The target is a signal transduction histidine kinase dimerisation/phosphoacceptor domain-containing protein.

Target sequence: MNLGALIVDSGKEGVPISAEDFEYLQVIGQLISAIVGRKALIQQLMQSCRRQEAILMEAAHNFRNSIVIIGGFSRRIAKLTENTEIAKIALELQEEVRDLEKHFAEFEKNINLEI

Starting antibody Fv, with VH and VL each numbered sequentially: VH: EVKLEESGGGLVQPGGSMKLSCAASGFALKFAWIDWVRQSPEKGLEWVAEIGSYYDSSAIHYAESVKGRFTVSRDDSKSSVYLQMNSLRAEDTGIYYCSGNDFYYWGQGTLVTVSA VL: QVVLTQSPGIMSASPGEKVTITCSASSSILQVYWFQQKPGTSPKLWIYSTKKLESGVPARFRGSGSGTSYSLTISRMEAEDAATYYCQQDQKLLTTFGGGTKLEIK

Folding the sequences together gives this model.
Amino acid sequence: MNLGALIVDSGKEGVPISAEDFEYLQVIGQLISAIVGRKALIQQLMQSCRRQEAILMEAAHNFRNSIVIIGGFSRRIAKLTENTEIAKIALELQEEVRDLEKHFAEFEKNINLEI
Amino acid sequence: EVKLEESGGGLVQPGGSMKLSCAASGFALKFAWIDWVRQSPEKGLEWVAEIGSYYDSSAIHYAESVKGRFTVSRDDSKSSVYLQMNSLRAEDTGIYYCSGNDFYYWGQGTLVTVSA
Amino acid sequence: QVVLTQSPGIMSASPGEKVTITCSASSSILQVYWFQQKPGTSPKLWIYSTKKLESGVPARFRGSGSGTSYSLTISRMEAEDAATYYCQQDQKLLTTFGGGTKLEIK
């Protein structure tokens, strides 16, 4: 990738560029190129991290919605049935939904998303 | 992130009416059950009403003490649930909370005072 | 509907004391939930499925029971545990709460 060019001349006096001066200019050009490249890479990585965070946040929201739906149906099943074994299964499902909600709350906190 | 916020409380005379709102954010309300719970010094926490999700629209129930006088409804496009309270009585005085996701999330409550 | 009766209504405990709060159901149920509430704040789910601690709840809390008899136990009372505790059932229509137990620190 071409990051730029260093343009140098002898100025109005036309003094020749010595071999030693040319060597110094090459080192300066390499340092400038490395600095510019590092800044560009850092900016690219930051932008990629922001995109990944947004994708994870959308996925977390979608998964949370599914957890809420499952929780609602399990709550309804427990309340509709007079069969103790079915009620127990529905309540065990509600317990697992609660555990998942806890894990998702921790996950959302760890990705440090502002909502 | 998940937030519930009640509003609409205040002072009302016996026999009057009042409508409470519960605004939800941080999740899609249409997927959630919402419960109304009230609190008074005399009775502590008292469950008032529930309204099921979009997938469970027939799940609407009321405590016997408010049945026939209170109506719960939802407007998913506004991310809100409402409690319409009619024929209010002194014993309806209290802090009204909305709660979601099997009582995991609670709003801060809104005070309803029924007094002459 | 299932009536939940909590006992005692009010109690005090010194730091380090064991505390037990009871919740009796008028008919057999499979589990209860416990909520903690401090003045000026909303209730918080504290124990779910009779015995599972919610996030952030200290290990000194324990829930137990079955059928018609349930309890919340604090193995060693701390000042921050002073609050009102409610049991709740949400298995059978209609949802019901206990009358609450106000726990104070001596």

Every structure and outcome here is a computed prediction, not a measurement at the bench.

## Mutant 1

VH F31V/Y55V/D56W/N101F replaces two aromatics lying against target I69, a salt bridge to R76, and an asparagine hydrogen-bonded to R98 and E101. It ranks level with the start and is not kept. VH F101 meets target R64, V68 and E101, and VH W56 finds F73, but VH V55 disengages and the salt bridge goes. Gains and losses may cancel.

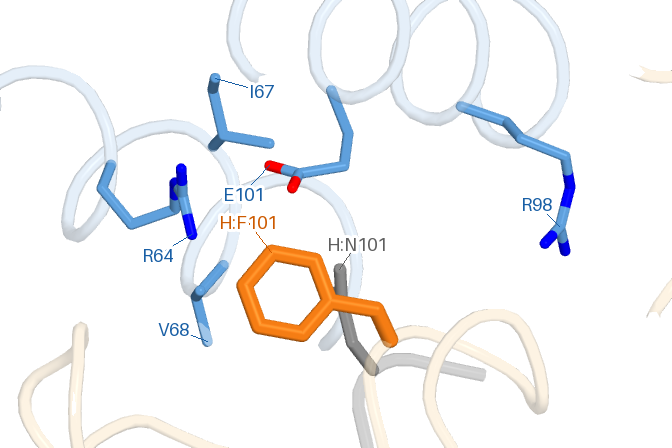
VH N101F, old side chain gray and new orange, with target R64, V68 and E101 in blue. In every panel, a dashed line is a polar contact in that particular model; only those that persist from model to model count as bonds in the text.

## Mutant 2

VH Y104F and VL L93V alter residues resting on target R98 and K79, respectively. The pair is predicted to be harmless, and the start remains the running best. VH F104 adds target E101, while VL V93 holds K79 through its backbone, so neither the hydroxyl nor the larger leucine seems essential.

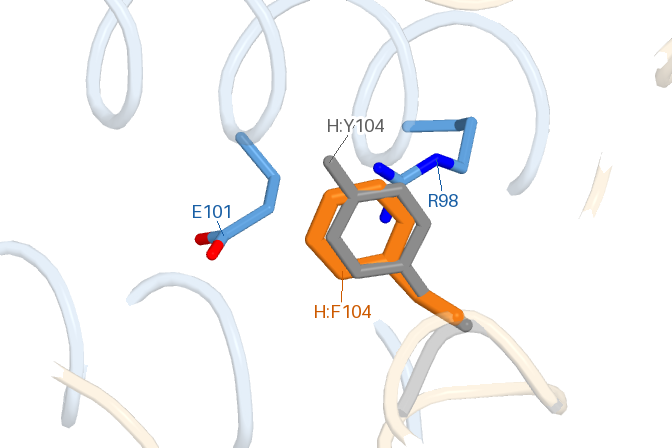
VH Y104F beside target R98 and E101.

## Mutant 3

VH F31K/D56F changes the ring on target N65 and I69 and the aspartate paired with R76. VL L53Q/E54W changes a residue whose backbone bonds to target K102 and a glutamate grazing R98 and K102. The combination scores above the start and becomes the running best.

VH F56 covers target I69, G72 and F73, and VL W54 lies along R98, E101 and K102. VH K31 and VL Q53 still reach target I69 and K102. Burying the nonpolar patch plausibly repays the lost salt bridge, though no mutation is isolated.

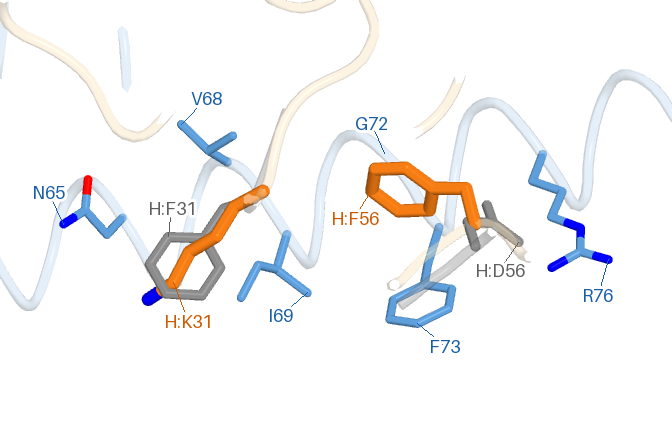
VH F31K/D56F near target N65, I69, G72, F73 and R76.

## Mutant 4

VH N101H replaces an asparagine that touches target V68 and hydrogen-bonds to E101. This is expected to help, and it is carried forward. Histidine preserves the bond while adding packing against target I67 and E101. Its ring probably suits this mixed site by offering both a flat face and a polar edge.

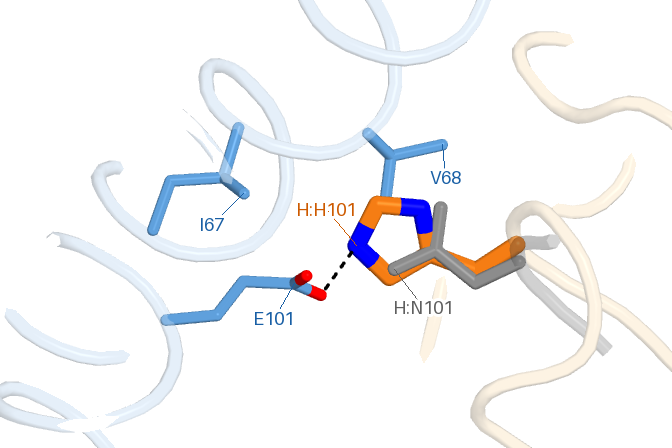
VH N101H with target I67, V68 and E101.

## Mutant 5

VH F27M/F103Y changes two marginal contacts, the first with target R64 and N65, the second with R75. It ranks worse than the running best. Both replacements stay peripheral, and VH F56 loses its packing against target R76, but the contacts offer no clear cause.

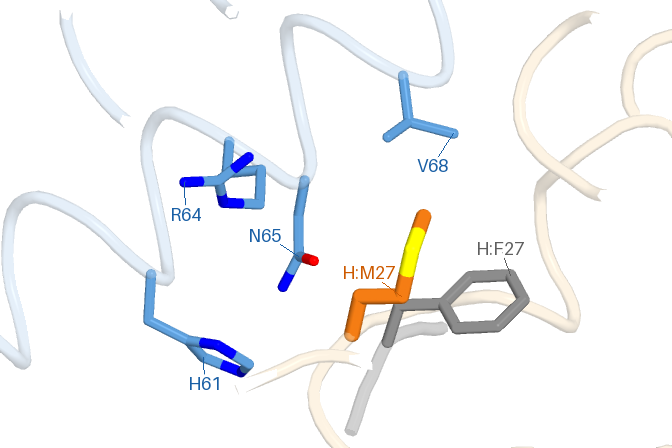
VH F27M near target H61, R64, N65 and V68.

## Mutant 6

VH H101F/F103Q comes with VL Q31Y/L93E. The histidine hydrogen-bonds to target E101 and VL Q31 to Q94, while the other two skim target R75 and K79. The set is predicted to be harmful. Both new rings make packing contacts, but neither retains the hydrogen bond, and VL Y33 also releases target Q94. Those polar losses may be the cost.

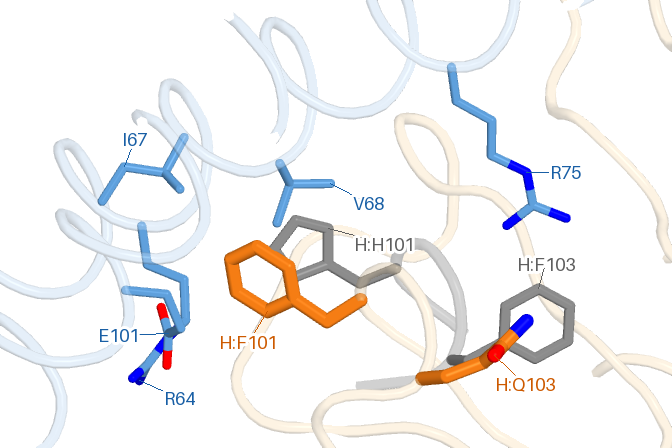
VH H101F/F103Q with target I67, V68, R75 and E101.

## Mutant 7

VH D35E/Y55M lengthens an acid paired with target R75 and replaces the ring on I69 and F73. It scores below the running best. Both positions keep their partners, yet VH W33 slips off target R75, perhaps crowded by the longer acid.

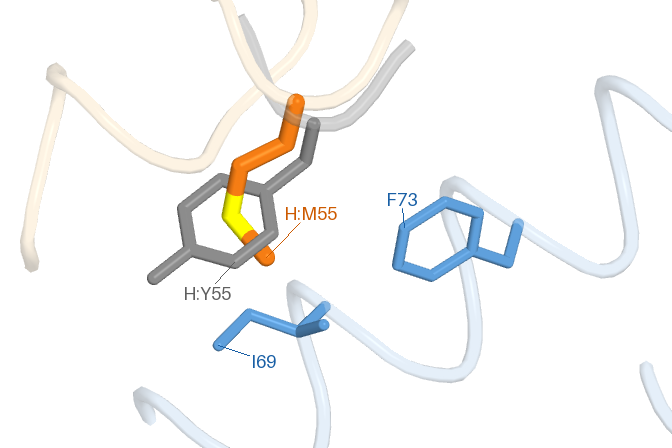
VH Y55M beside target I69 and F73.

## Mutant 8

VH Y55F and VL Y48F/D90E/L93E alter the ring on target I69 and F73, a tyrosine bonded to D99, an aspartate bridging R75 and K79, and a leucine near K79. Together they are expected to hurt. The rings keep their packing, but VL F48 cannot make the hydrogen bond, and VL E90 abandons both salt bridges for target Q94. Placement of the charge appears to matter.

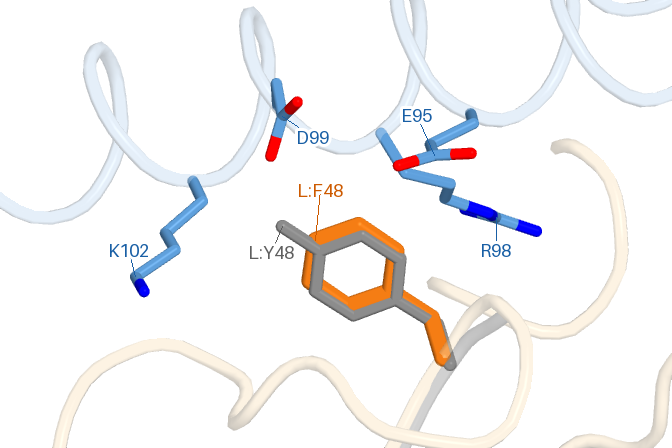
VL Y48F with target R98, D99 and K102.

## Mutant 9

VH A28G/D35G/F56K with VL L93P changes an alanine near target N65, an acid paired with R75, the ring covering G72, F73 and R76, and the leucine near K79. The mutant ranks worse. VH G28 bonds to target N65, but VH G35 and K56 make no lasting contact. Removing an acid and adding a lysine probably suits this basic stretch poorly.

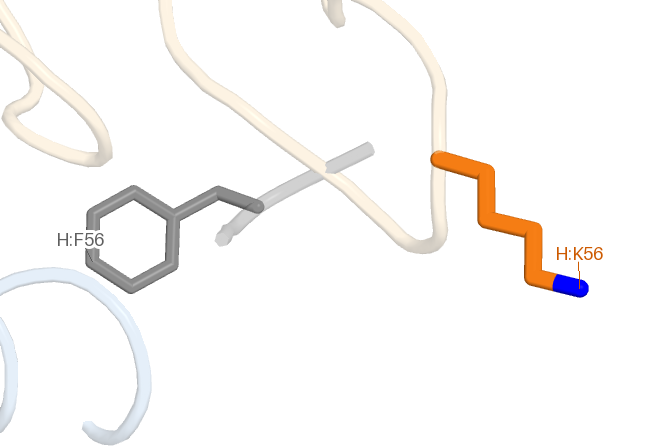
VH F56K, with the old binder overlaid on the new pose and no target residue near enough to draw.

## Mutant 10

VH W33H shrinks the tryptophan spanning target G72, R75 and R76, and VL D90A removes an acid bridging R75 and K79. This pair scores below the running best. VH H33 reaches only target R75, losing the bond to the G72 backbone, and alanine cannot form salt bridges. Either loss could be responsible.

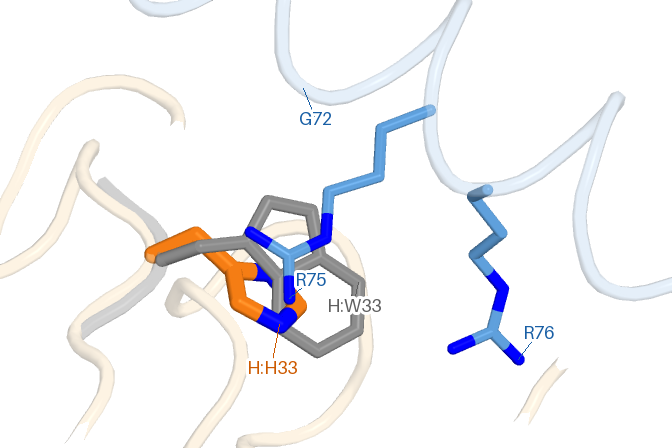
VH W33H with target G72, R75 and R76.

## Mutant 11

VL L93W enlarges a side chain that only brushes target K79. The mutation is predicted to be harmful. Tryptophan engages no further, and VH F56 loses packing against target R76. The bulk may nudge the pose, but the cause is unclear.

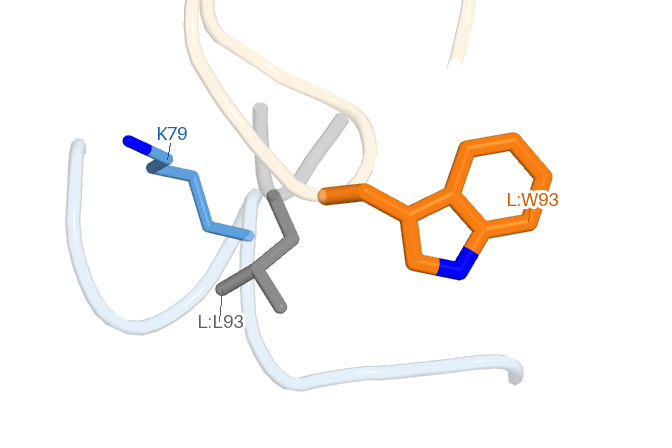
VL L93W near target K79.

## Mutant 12

VL S49N/K52R changes a serine against target E95 and a lysine bridging E95 and D99. It ranks far worse. Both salt bridges survive, and VL N49 even adds a hydrogen bond to target E95. VH F56 again loses its R76 packing, but the contacts do not explain so large a drop.

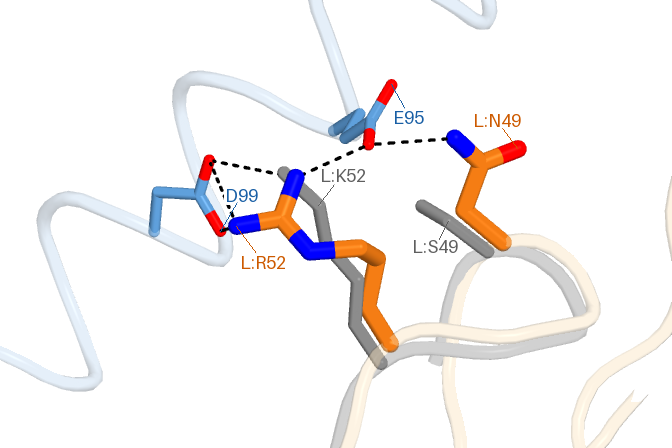
VL S49N/K52R facing target E95 and D99.

## Mutant 13

VH E50D/Y105L alters an acid bridging target R75 and K79 and a tyrosine near R64, while VL Y33E/Y48K replaces tyrosines bonded to target Q94 and D99. The result scores far below the running best. None of the replacements engages firmly. The shorter acid probably falls out of reach, and lysine fails to replace the ring against target R98.

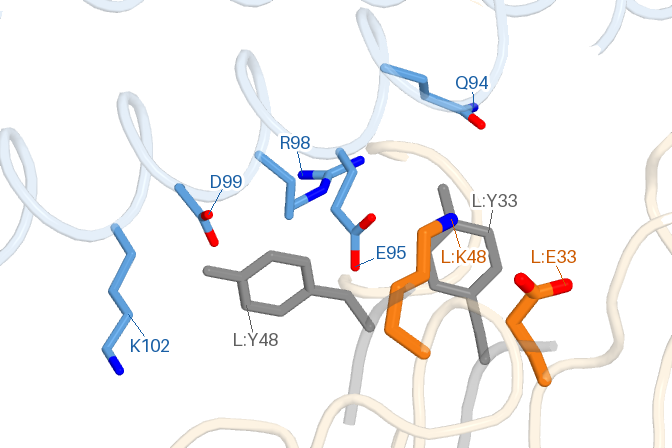
VL Y33E/Y48K with target Q94, R98 and D99.

## Mutant 14

VL L93I moves the branch of the side chain grazing target K79. It is predicted to be harmless, leaving the running best unchanged. Isoleucine sits more closely against the lysine, apparently for little return.

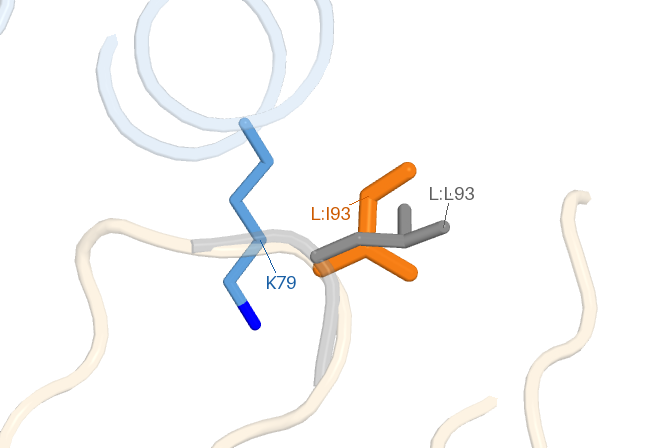
VL L93I beside target K79.

## Mutant 15

VH A28M/D35P and VL Y48W/D90V replace the alanine near target N65, two acids holding R75, and the tyrosine on R98 and D99. These are expected to hurt badly. The complex cannot be modelled reliably, so there are no new contacts to read. Losing both acids is a plausible cause, as is backbone strain from proline.

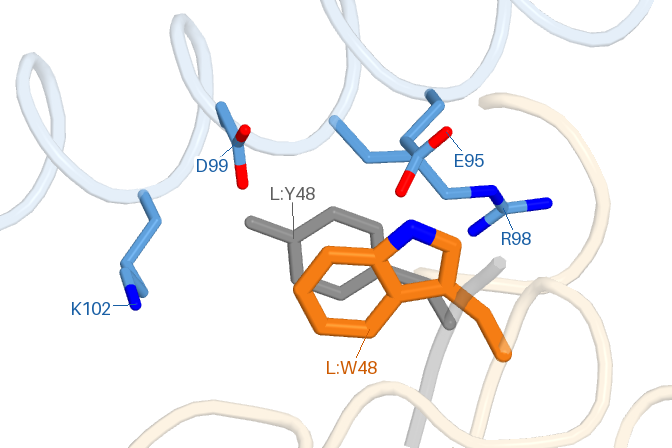
VL Y48W with target E95, R98, D99 and K102.

## Mutant 16

VL K92Y replaces a lysine at the fringe of target K79. It ranks worse. The tyrosine stays marginal, its neighbors gain backbone bonds to target K79, and VH F56 loses packing against R76. No convincing reason emerges from these shifts.

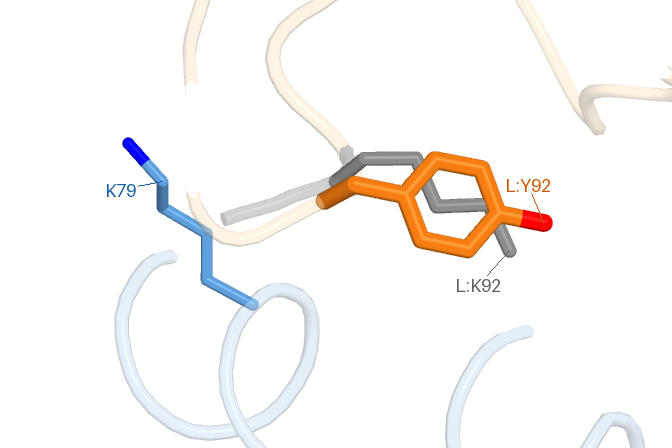
VL K92Y near target K79.

## Mutant 17

VH D102Q neutralizes an acid paired with target R75, and VL W54A removes the ring along R98, E101 and K102. The pair is predicted to be helpful and is kept.

VH Q102 still lies against target R75 and bonds to R98 through its backbone, and it adds a hydrogen bond to the G71 backbone. VL A54 hardly reaches the target. With other acids still around R75, the new bond may be worth more than the charge, although the two mutations cannot be separated.

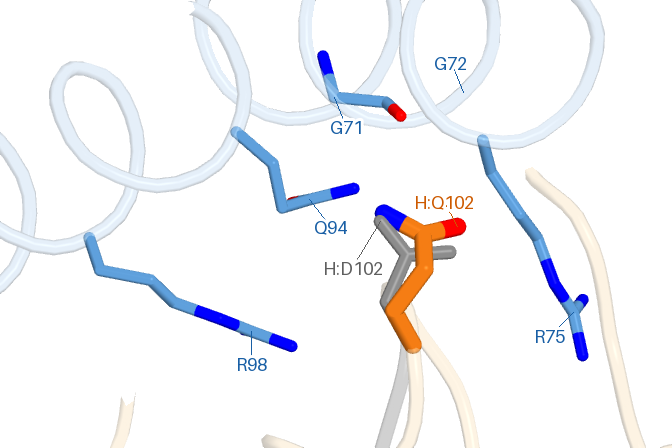
VH D102Q with target G71, R75 and R98.

## What the predictions favor

Mutant 17 is the overall best and ranks far better than the start, with a confidently predicted interface. It carries VH F31K/D56F/N101H/D102Q and VL L53Q/E54A.

Final sequence: VH: EVKLEESGGGLVQPGGSMKLSCAASGFALKKAWIDWVRQSPEKGLEWVAEIGSYYFSSAIHYAESVKGRFTVSRDDSKSSVYLQMNSLRAEDTGIYYCSGHQFYYWGQGTLVTVSA VL: QVVLTQSPGIMSASPGEKVTITCSASSSILQVYWFQQKPGTSPKLWIYSTKKQASGVPARFRGSGSGTSYSLTISRMEAEDAATYYCQQDQKLLTTFGGGTKLEIK

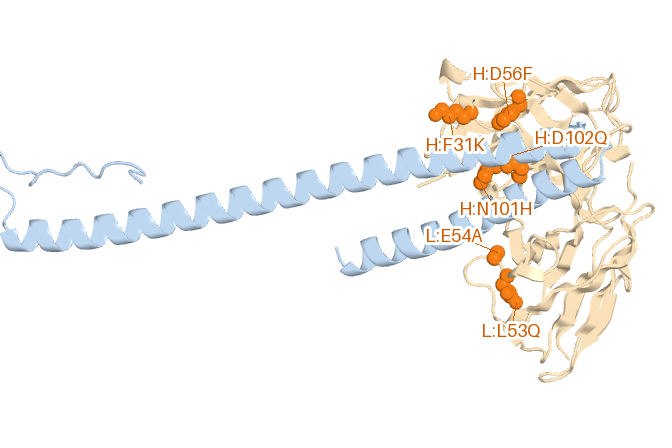
The final complex, target pale blue and binder pale orange, with side chains changed from the start as orange spheres.

The predictions favor precisely placed acids around target R75 and K79: aspartate at VH 35 and VL 90, and glutamate at VH 50. Nearby, VH 102 can be a neutral glutamine. Aromatics at VH 33, 55 and 56 cover target I69, G72, F73 and R76. At VH 101, histidine combines packing with a bond to target E101, and it is the only improvement traced to a single mutation.

Across target E95, R98 and D99, the preferred set remains VL Y48, S49 and K52, while VL 54 needs no large ring. The predictions disfavor resizing or removing the three retained acids and trading hydrogen bonds for packing alone, though that evidence comes from combined mutations. They also argue against tyrosine at VL 92 or tryptophan at VL 93, where bulk adds little contact.